Substitutions in a minibinder against autophagy-related protein 101

A phenylalanine on a helix, close to a proline-bearing strand, marked the binding site on autophagy-related protein 101 from Cantharellales. The sequence used may be a single domain, and the binder was 64 residues long. Structures and binding outcomes alike came from computation, with nothing measured.

Target: MDLHTAHPIHVDVTIERSKTKEVLRALLHAILFHRLFGTIKPTTIEISEVTFPAVSDSDIERLVVQKVDTFFRALEDQPSGENGIKGGQLLVTFSERRPKKHWFTMGEEEVPWEEWVINASVHAPKHEHERRAIQSTLPGSLTRILRTILVRASSESGRQCVPPIVTAGVVSPFPLRITVVVGGVSVGGVD

Starting binder: MELYELARIAYVTKLLNLTPEELKEIGINLEEFKKDFKEALKELMEKEGITAEEAQEMYDESFN

A model of the two together, with the target as the first chain:
């Protein structure tokens, strides 16, 4: 096992278009809940009778909503693929800042230690029965995804990936970046 | 394991209503987890001065 590479953790979700923003917001919160260290206050998000752990922090919420909005707008601008389905990814990257010696100065670099990839398949069927079929599978799939997030974040290998926390004067120990990928390209800036 | 990590795992375990058998399937032994939680609370009592009653309340909120 390579403990220091940013080995991606994939989360695959199929979403009916009208639920896209709220489901992606909830998934981002669930991932962040396990990886923000410090004095955060837990809260919950309810989606289709499934309860998600969430972070009660205005800066985190602003970032999450911004990236979900960017994703949705970029996806709407894409032509539908085969079968009328649109896809994209949200990448959540956790890094650590390390000193980097340059020729004439001391600099700083961000070295990723964990990456999550939310692969979203967004369906907009024209017929109500098809829309209801996708919606009916959502609670089960979200529950499975929450268990996957718990397992991957809390496993021995997942815990061992977390770098030592540098104390004293550090507001956030790990830089967090959320990247929107639609049409195979990064959209908007990284965090 | 730090108390913050233990508390977050306990919080999600409770939200998902996982049984001891389901926890074992994902690599968590409930009795060892509870022991680790108690040890982390003892450290909090020693370092931050919370009372035994406060520690017991935190434990009960997580597992009861």
């Amino acid at each position: 096992m390579d403990l220091h590479t940013a080995h991606p953790i994939h989360v695959d979700v199929t979403i009916e278009r009208s639920k896209t923003k709220e489901v992606l917001r909830a998934l981002l919160h669930a991932i962040l809940f396990h990886r923000l260290f410090g004095t955060i206050k837990p809260t919950t998000i309810e989606i289709s009778e499934v309860t998600f752990p969430a972070v009660s922090d205005s800066d985190i919420e602003r970032l999450v909503v911004q990236k979900v909005d960017t994703f949705f707008r970029a996806l709407e601008d894409q032509p539908s693929g085969e079968n009328g389905i649109k896809g994209g990814q949200l990448l959540v990257t956790f890094s650590e800042r390390r000193p980097k010696k340059h020729w004439f100065t001391m600099g700083e670099e961000e070295v990723p230690w964990e990456e999550w990839v939310i692969n979203a398949s967004v369906h907009a069927p024209k017929h109500e029965h098809e829309r209801r079929a996708i919606q009916s599978t959502l609670p089960g799939s979200l529950t499975r995804i929450l268990r996957t997030i718990l397992v991957r974040a809390s496993s021995e290998s997942g815990r061992q990936c977390v770098p030592p926390i540098v104390t004293a004067g550090v507001v956030s120990p790990f830089p967090l970046r959320i990247t929107v990928v639609v049409g195979g390209v990064s959209v908007g800036g990284v965090d | 394991m730090e108390l913050y990590e233990l508390a977050r795992i306990a919080y999600v375990t409770k939200l998902l209503n996982l049984t001891p058998e389901e926890l074992k399937e994902i690599g968590i032994n409930l009795e060892e987890f509870k022991k680790d939680f108690k040890e982390a609370l003892k450290e909090l009592m020693e370092k931050e001065g919370i009372t035994a009653e406060e520690a017991q309340e935190m434990y009960d909120e997580s597992f009861n």

The binder's first helix lay across the target's F33, P53 and L150, while its second helix reached R147 and V151. Each mutant was made from, and compared with, the best design so far, called the template. All substitutions were in the binder.

Mutant 1. Y11→Q replaced a first-helix tyrosine that packed against the target's F33, P42 and P53 and hydrogen-bonded to the backbone of T43. Predicted binding was impaired. No reliable complex emerged. Glutamine can form hydrogen bonds too, so the likelier loss was the broad ring surface facing the phenylalanine and prolines.

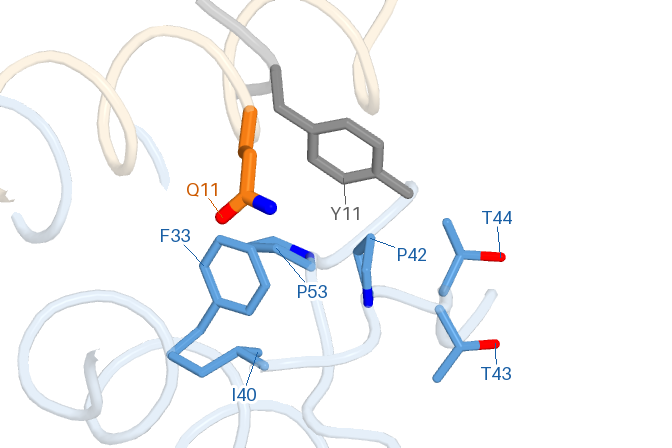
Y11→Q beside target F33, P42, T43 and P53, with the old side chain in gray, the new one in orange and target residues in blue. These views use one predicted model apiece and draw its polar contacts as dashes; the discussion ignores those that don't recur across predictions.

Mutant 2. R8→K changed a first-helix arginine that rested on the target's F33. In this binder, the substitution did not appreciably alter modelled binding. Lysine kept that contact and hydrogen-bonded to the backbone of target F33 and L36, while binder L16 lost touch with target R147. Either long, flexible, positive side chain seemed to suit the position. The template was retained.

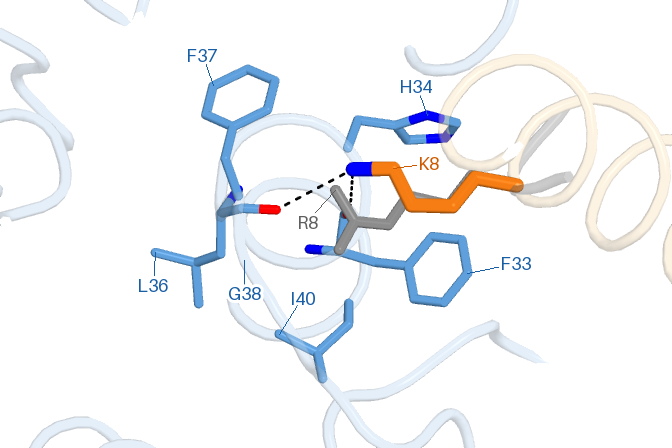
R8→K near target F33, H34, L36 and G38.

Mutant 3. I26→Q altered a second-helix residue that sat against the target's L150 and V151. The computed call was worse binding. The binder could not be placed with confidence, probably because a polar amide made a poor cover for these nonpolar side chains.

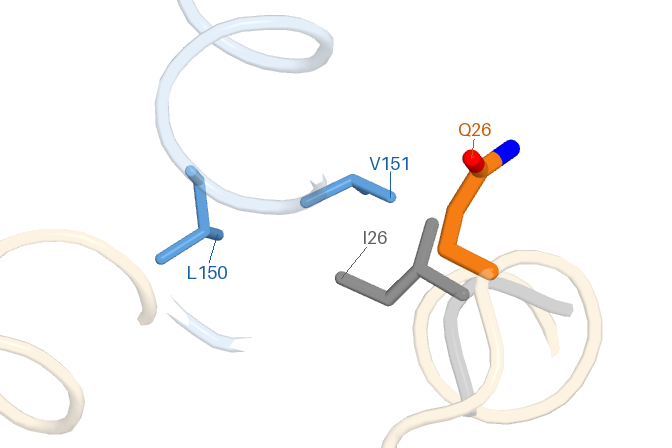
I26→Q next to target L150 and V151.

Mutant 4. I9→S, Y11→I and L16→A were combined in the first helix. I9 had touched the target's L150 and S154, Y11 the patch of F33, P42, T43 and P53, and L16 both L146 and R147. This was predicted to be a worse binder, and it had no dependable placement. Every substitution shrank a side chain and plausibly thinned the packing, but their effects could not be separated.

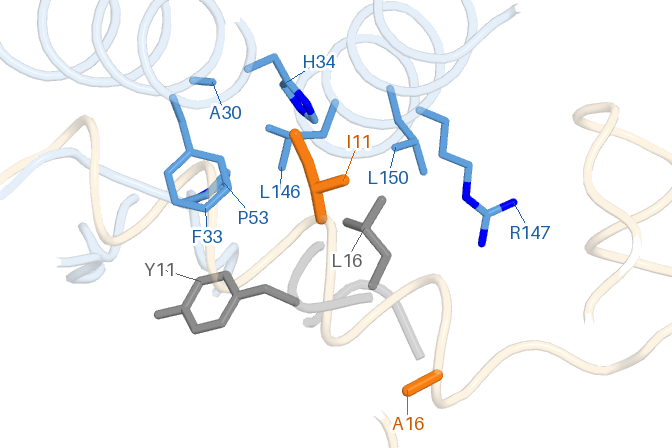
Y11→I and L16→A, laid onto the template's pose, with target F33, P53, L146 and R147.

Mutant 5. I9→M, Y11→F and L18→Y changed the first-helix contacts with target L150 and S154 and with the F33 patch, plus a loop leucine lying on target R147. With these applied, the hold on the target was expected to weaken. The binding arrangement was uncertain. Keeping a ring at position 11 was not enough in this combination, though either of the other substitutions could have been responsible.

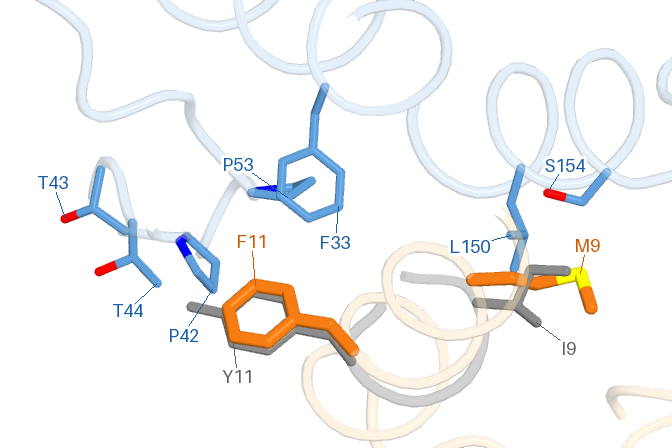
Y11→F and I9→M among target F33, P42, P53, L150 and S154.

Mutant 6. T13→I replaced a first-helix threonine that only grazed the target's L150. Predicted binding was improved, and this became the template. Isoleucine itself still only brushed L150, but binder L15 gained target T51 and F52, and binder I28 gained L150. Binder Y11 gave up P53 and its hydrogen bond to T43, and L16 gave up R147. A more nonpolar residue may have reseated the helix favorably, and the tyrosine's hydrogen bond appeared dispensable.

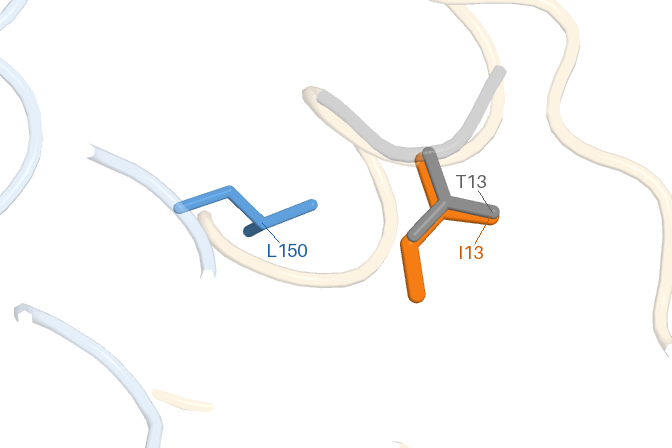
T13→I beside target L150.

Mutant 7. E5→R reversed the charge of a first-helix glutamate in marginal contact with the target's R159. The substitution boosted modelled binding and was carried forward. The arginine packed against target V162, and binder M1, I9 and I26 picked up target F37, R159 and R147, respectively. Charge attraction was an unlikely explanation so close to a target arginine. The longer side chain's reach to V162 was a more plausible one.

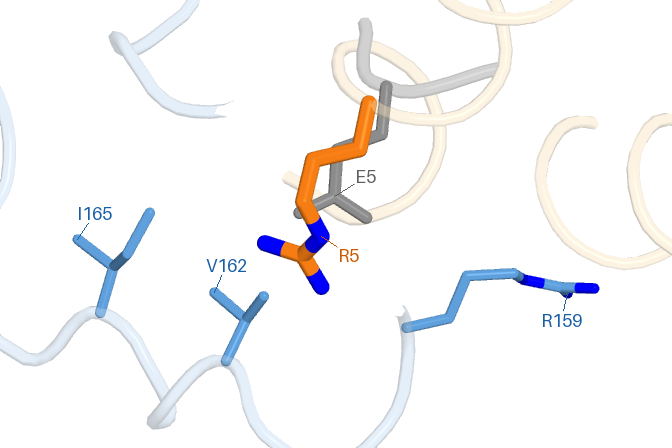
E5→R near target R159, V162 and I165.

Mutant 8. R8→Y replaced the arginine that, in this template, lay against target F33 and F37 and hydrogen-bonded to the L36 backbone. Here the prediction was weaker binding. The binder shifted, and the tyrosine met target F52, P53 and the backbone of T51. Binder R5 moved from target V162 to F33, Y4 moved from F37 to P42, and M1 left F37. The ring apparently could not stand in for arginine at the target's loop, and the new contacts did not compensate.

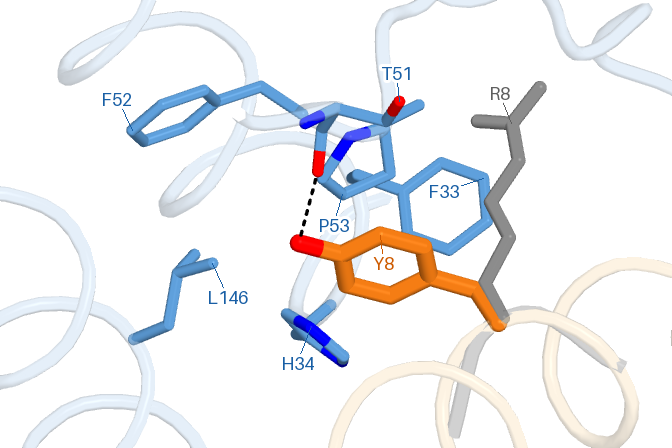
R8→Y with target F33, T51, F52 and P53, the old binder laid onto the new pose.

Mutant 9. I26→L exchanged isomers in the second helix, where isoleucine touched the target's R147 and V151. The result was a better binder by prediction, and the new template. Leucine had the same partners, so the contacts did not explain the gain. It kept the nonpolar character that glutamine had lacked, and its greater preference for helices may have helped.

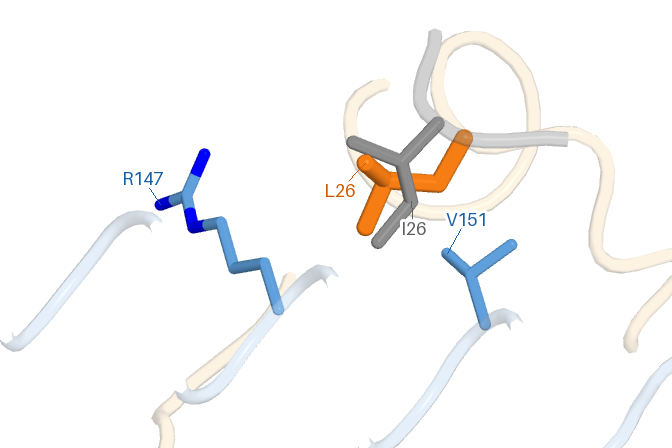
I26→L against target R147 and V151.

Mutant 10. M1→E, E2→R and I9→V changed two N-terminal residues without a stable target contact and a first-helix isoleucine resting on target S154. Together they were expected to weaken binding greatly. Valine still reached S154, E1 skimmed target I165 and R2 found no lasting partner. Binder L18 gained target R147, but I13 came off L150 and binder D36 lost its salt bridge to target R159. Added positive charge near R159 or reduced bulk at position 9 could have contributed.

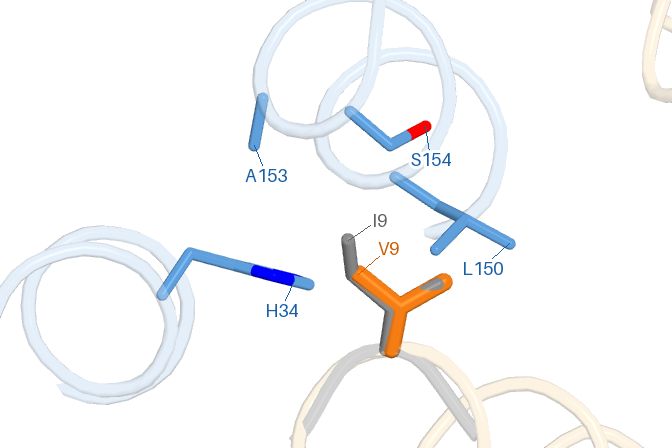
I9→V among target H34, L150, A153 and S154.

Mutant 11. L16→M, N17→G and F33→L were made together. L16, in the first helix, had packed against target L146, while the loop residue N17 and the binder's own F33, in its third helix, had no persistent target contact. Predicted binding was improved, and all three entered the template. Methionine spanned target L146 and R147, glycine stayed clear of the target, and binder L33 lightly touched target R159. Methionine's reach or an easier turn at glycine might have helped, but neither was tested alone.

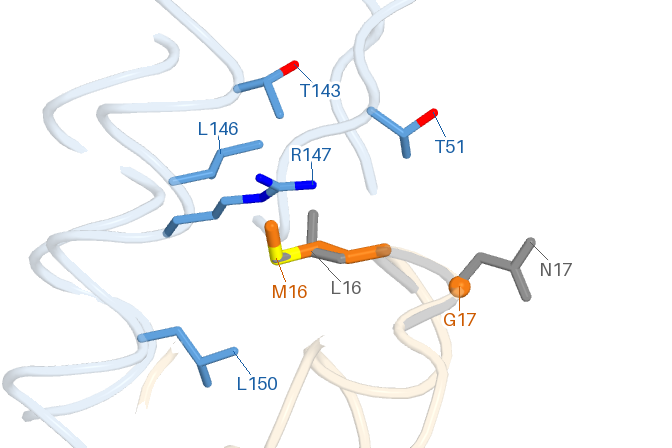
L16→M and N17→G near target T143, L146, R147 and L150.

Mutant 12. R5→A, L6→Q and I28→R came next. In the first helix, R5 had packed against target V162, close to the like-charged R35, and L6 had grazed target R159. I28, in a loop, had covered target L150 and V151. The combination sharply reduced modelled binding. Alanine touched target F37, glutamine had no stable partner, and R28 lay on V151, hydrogen-bonding to its backbone and to S154. Binder R8 traded the target's G38 backbone for that of I40, I9 left A153 and I13 left L150. The new hydrogen bonds apparently did not repay the lost packing at V162 and L150.

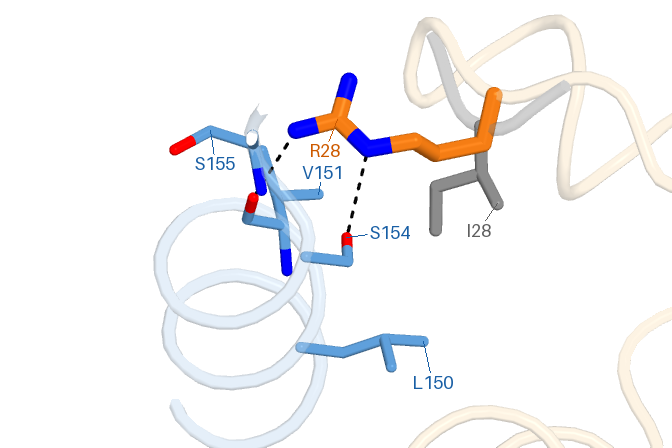
I28→R beside target L150, V151 and S154.

Mutant 13. I28→V shortened the loop residue covering target L150 and V151. The computed call was no real difference, so the template kept isoleucine. Valine held only V151, and binder E22 lost its salt bridge to target R147, while binder L33 settled against target S154 and R159. These gains and losses may have balanced.

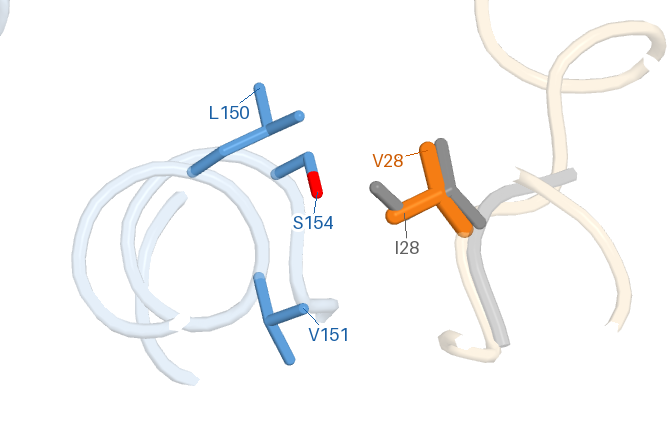
I28→V near target L150, V151 and S154.

Mutant 14. L6→I, Y11→Q and L18→P involved the first-helix leucine at the edge of target R159, the tyrosine on target F33 and P42, and a loop leucine in faint contact with target R147 and L150. This was predicted to be a far worse binder. Its position shifted, with glutamine keeping only P42 and neither I6 nor P18 engaging the target. Binder M16 gained L150, but I9 left A153 and E2 lost its salt bridge to R159. Y11→Q had been unfavorable alone and was a likely contributor, and proline may also have constrained the loop.

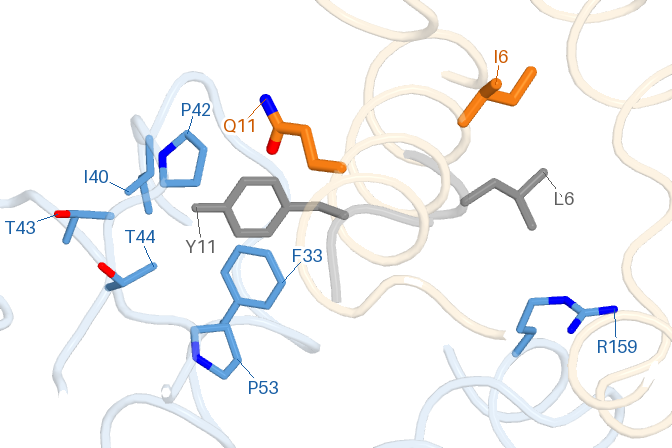
Y11→Q and L6→I with target F33, P42, P53 and R159.

Mutant 15. M1→Y, L6→Q and L26→Y replaced the terminal methionine that brushed target F37 and I165, the leucine that brushed target R159, and the second-helix leucine on target R147 and V151. With these in place, the interaction was expected to weaken severely. No trustworthy complex was obtained. A bulky ring at position 26, the most engaged of the three, was a possible cause, though it was not isolated.

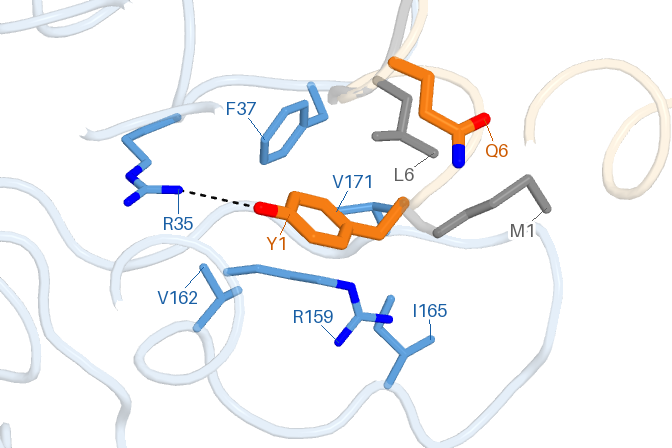
M1→Y and L6→Q near target F37, R159, V162 and I165.

Mutant 16. R8→W replaced the arginine that now packed against target F33 and hydrogen-bonded to the backbone of L36 and G38. Predicted binding was greatly impaired, and the model settled on no convincing arrangement. As with tyrosine, a rigid ring probably could not follow the path by which arginine and lysine reached the loop's carbonyl oxygens.

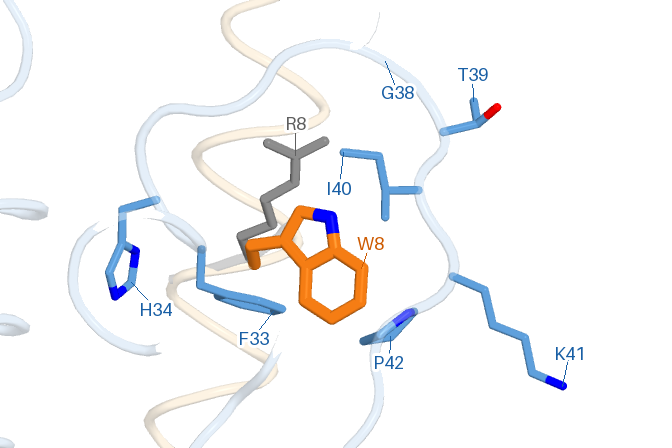
R8→W, laid onto the template's pose, with target F33, H34, G38 and I40.

Mutant 17. R8→N, L15→Q and M16→F all fell in the first helix. R8 had held target F33 and the L36 and G38 backbone, L15 had lain on target T44, T51 and P53, and M16 on target L146 and R147. The set markedly reduced modelled binding and left the binder's position unresolved. Asparagine was perhaps too short, glutamine too polar or phenylalanine too stiff, but the blame could not be divided.

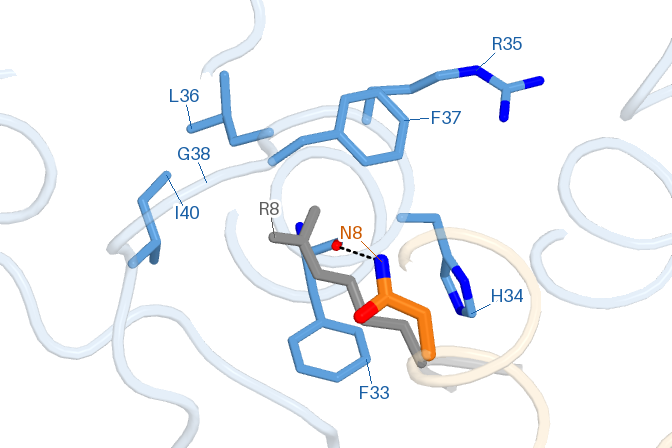
R8→N near target F33, L36, F37 and G38.

Mutant 18. R5→Y, R8→S and M16→I changed the first-helix contacts with target V162, with F33 and the adjoining loop, and with L146 and R147. The computed call was much worse binding. Tyrosine met target F37, R159 and the A153 backbone, serine touched F33 and hydrogen-bonded to H34, and isoleucine kept only L146. Binder Y11 and L15 gained P53 and F52, respectively, while I9 left A153 and I13 left L150. Serine's inability to reach the loop may have mattered, alongside the other losses.

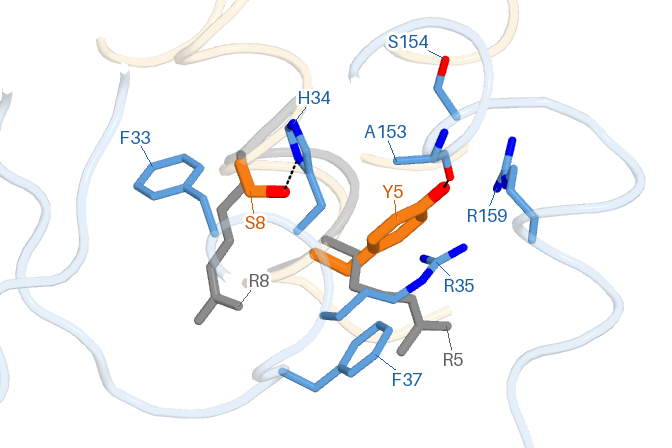
R5→Y and R8→S among target F33, H34, F37, A153 and R159.

The best design was mutant 11, which carried E5→R, T13→I, L16→M, N17→G, I26→L and F33→L. It was predicted to bind far better than the starting binder, with a confidently modelled interface.

Final binder: MELYRLARIAYVIKLMGLTPEELKELGINLEELKKDFKEALKELMEKEGITAEEAQEMYDESFN

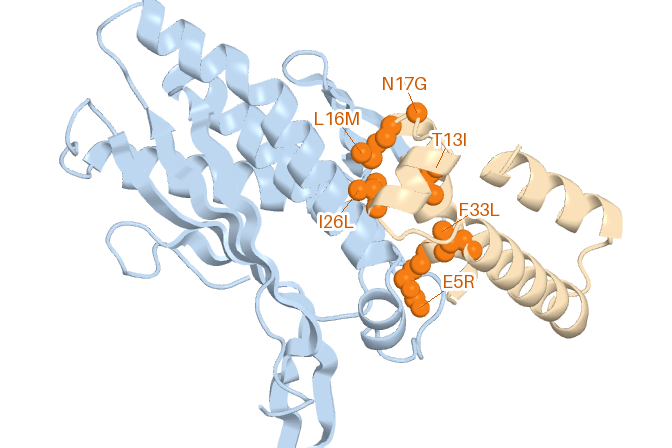
The final complex, with the target in pale blue, the binder in pale orange and side chains that differ from the start as orange spheres.

The predictions favored a largely nonpolar first helix laid across the target's F33, P53 and L150. Binder Y11 covered target F33 and P42, and V12, never varied, sat among F33, H34, P53 and L150. Binder I9 met A153 and S154, I13 met L150, L15 lay on the strand residues T44, T51 and P53, and M16 spanned L146 and R147. Beside them, the target's V151 appeared to prefer aliphatic partners, with leucine best of those tried at position 26 and isoleucine or valine at 28.

At the edges, the models favored arginine or lysine at position 8, reaching the target backbone around L36, and arginine over glutamate at position 5, reaching V162. Acidic binder residues paired with the target's arginines, E2 and D36 with R159 and E22 with R147, although the E22 bridge was lost once without a net penalty. The clearest things to avoid were aromatic rings at position 8 and glutamine at 11 or 26. Shrinking several interface side chains at once was also disfavored, even when new hydrogen bonds appeared.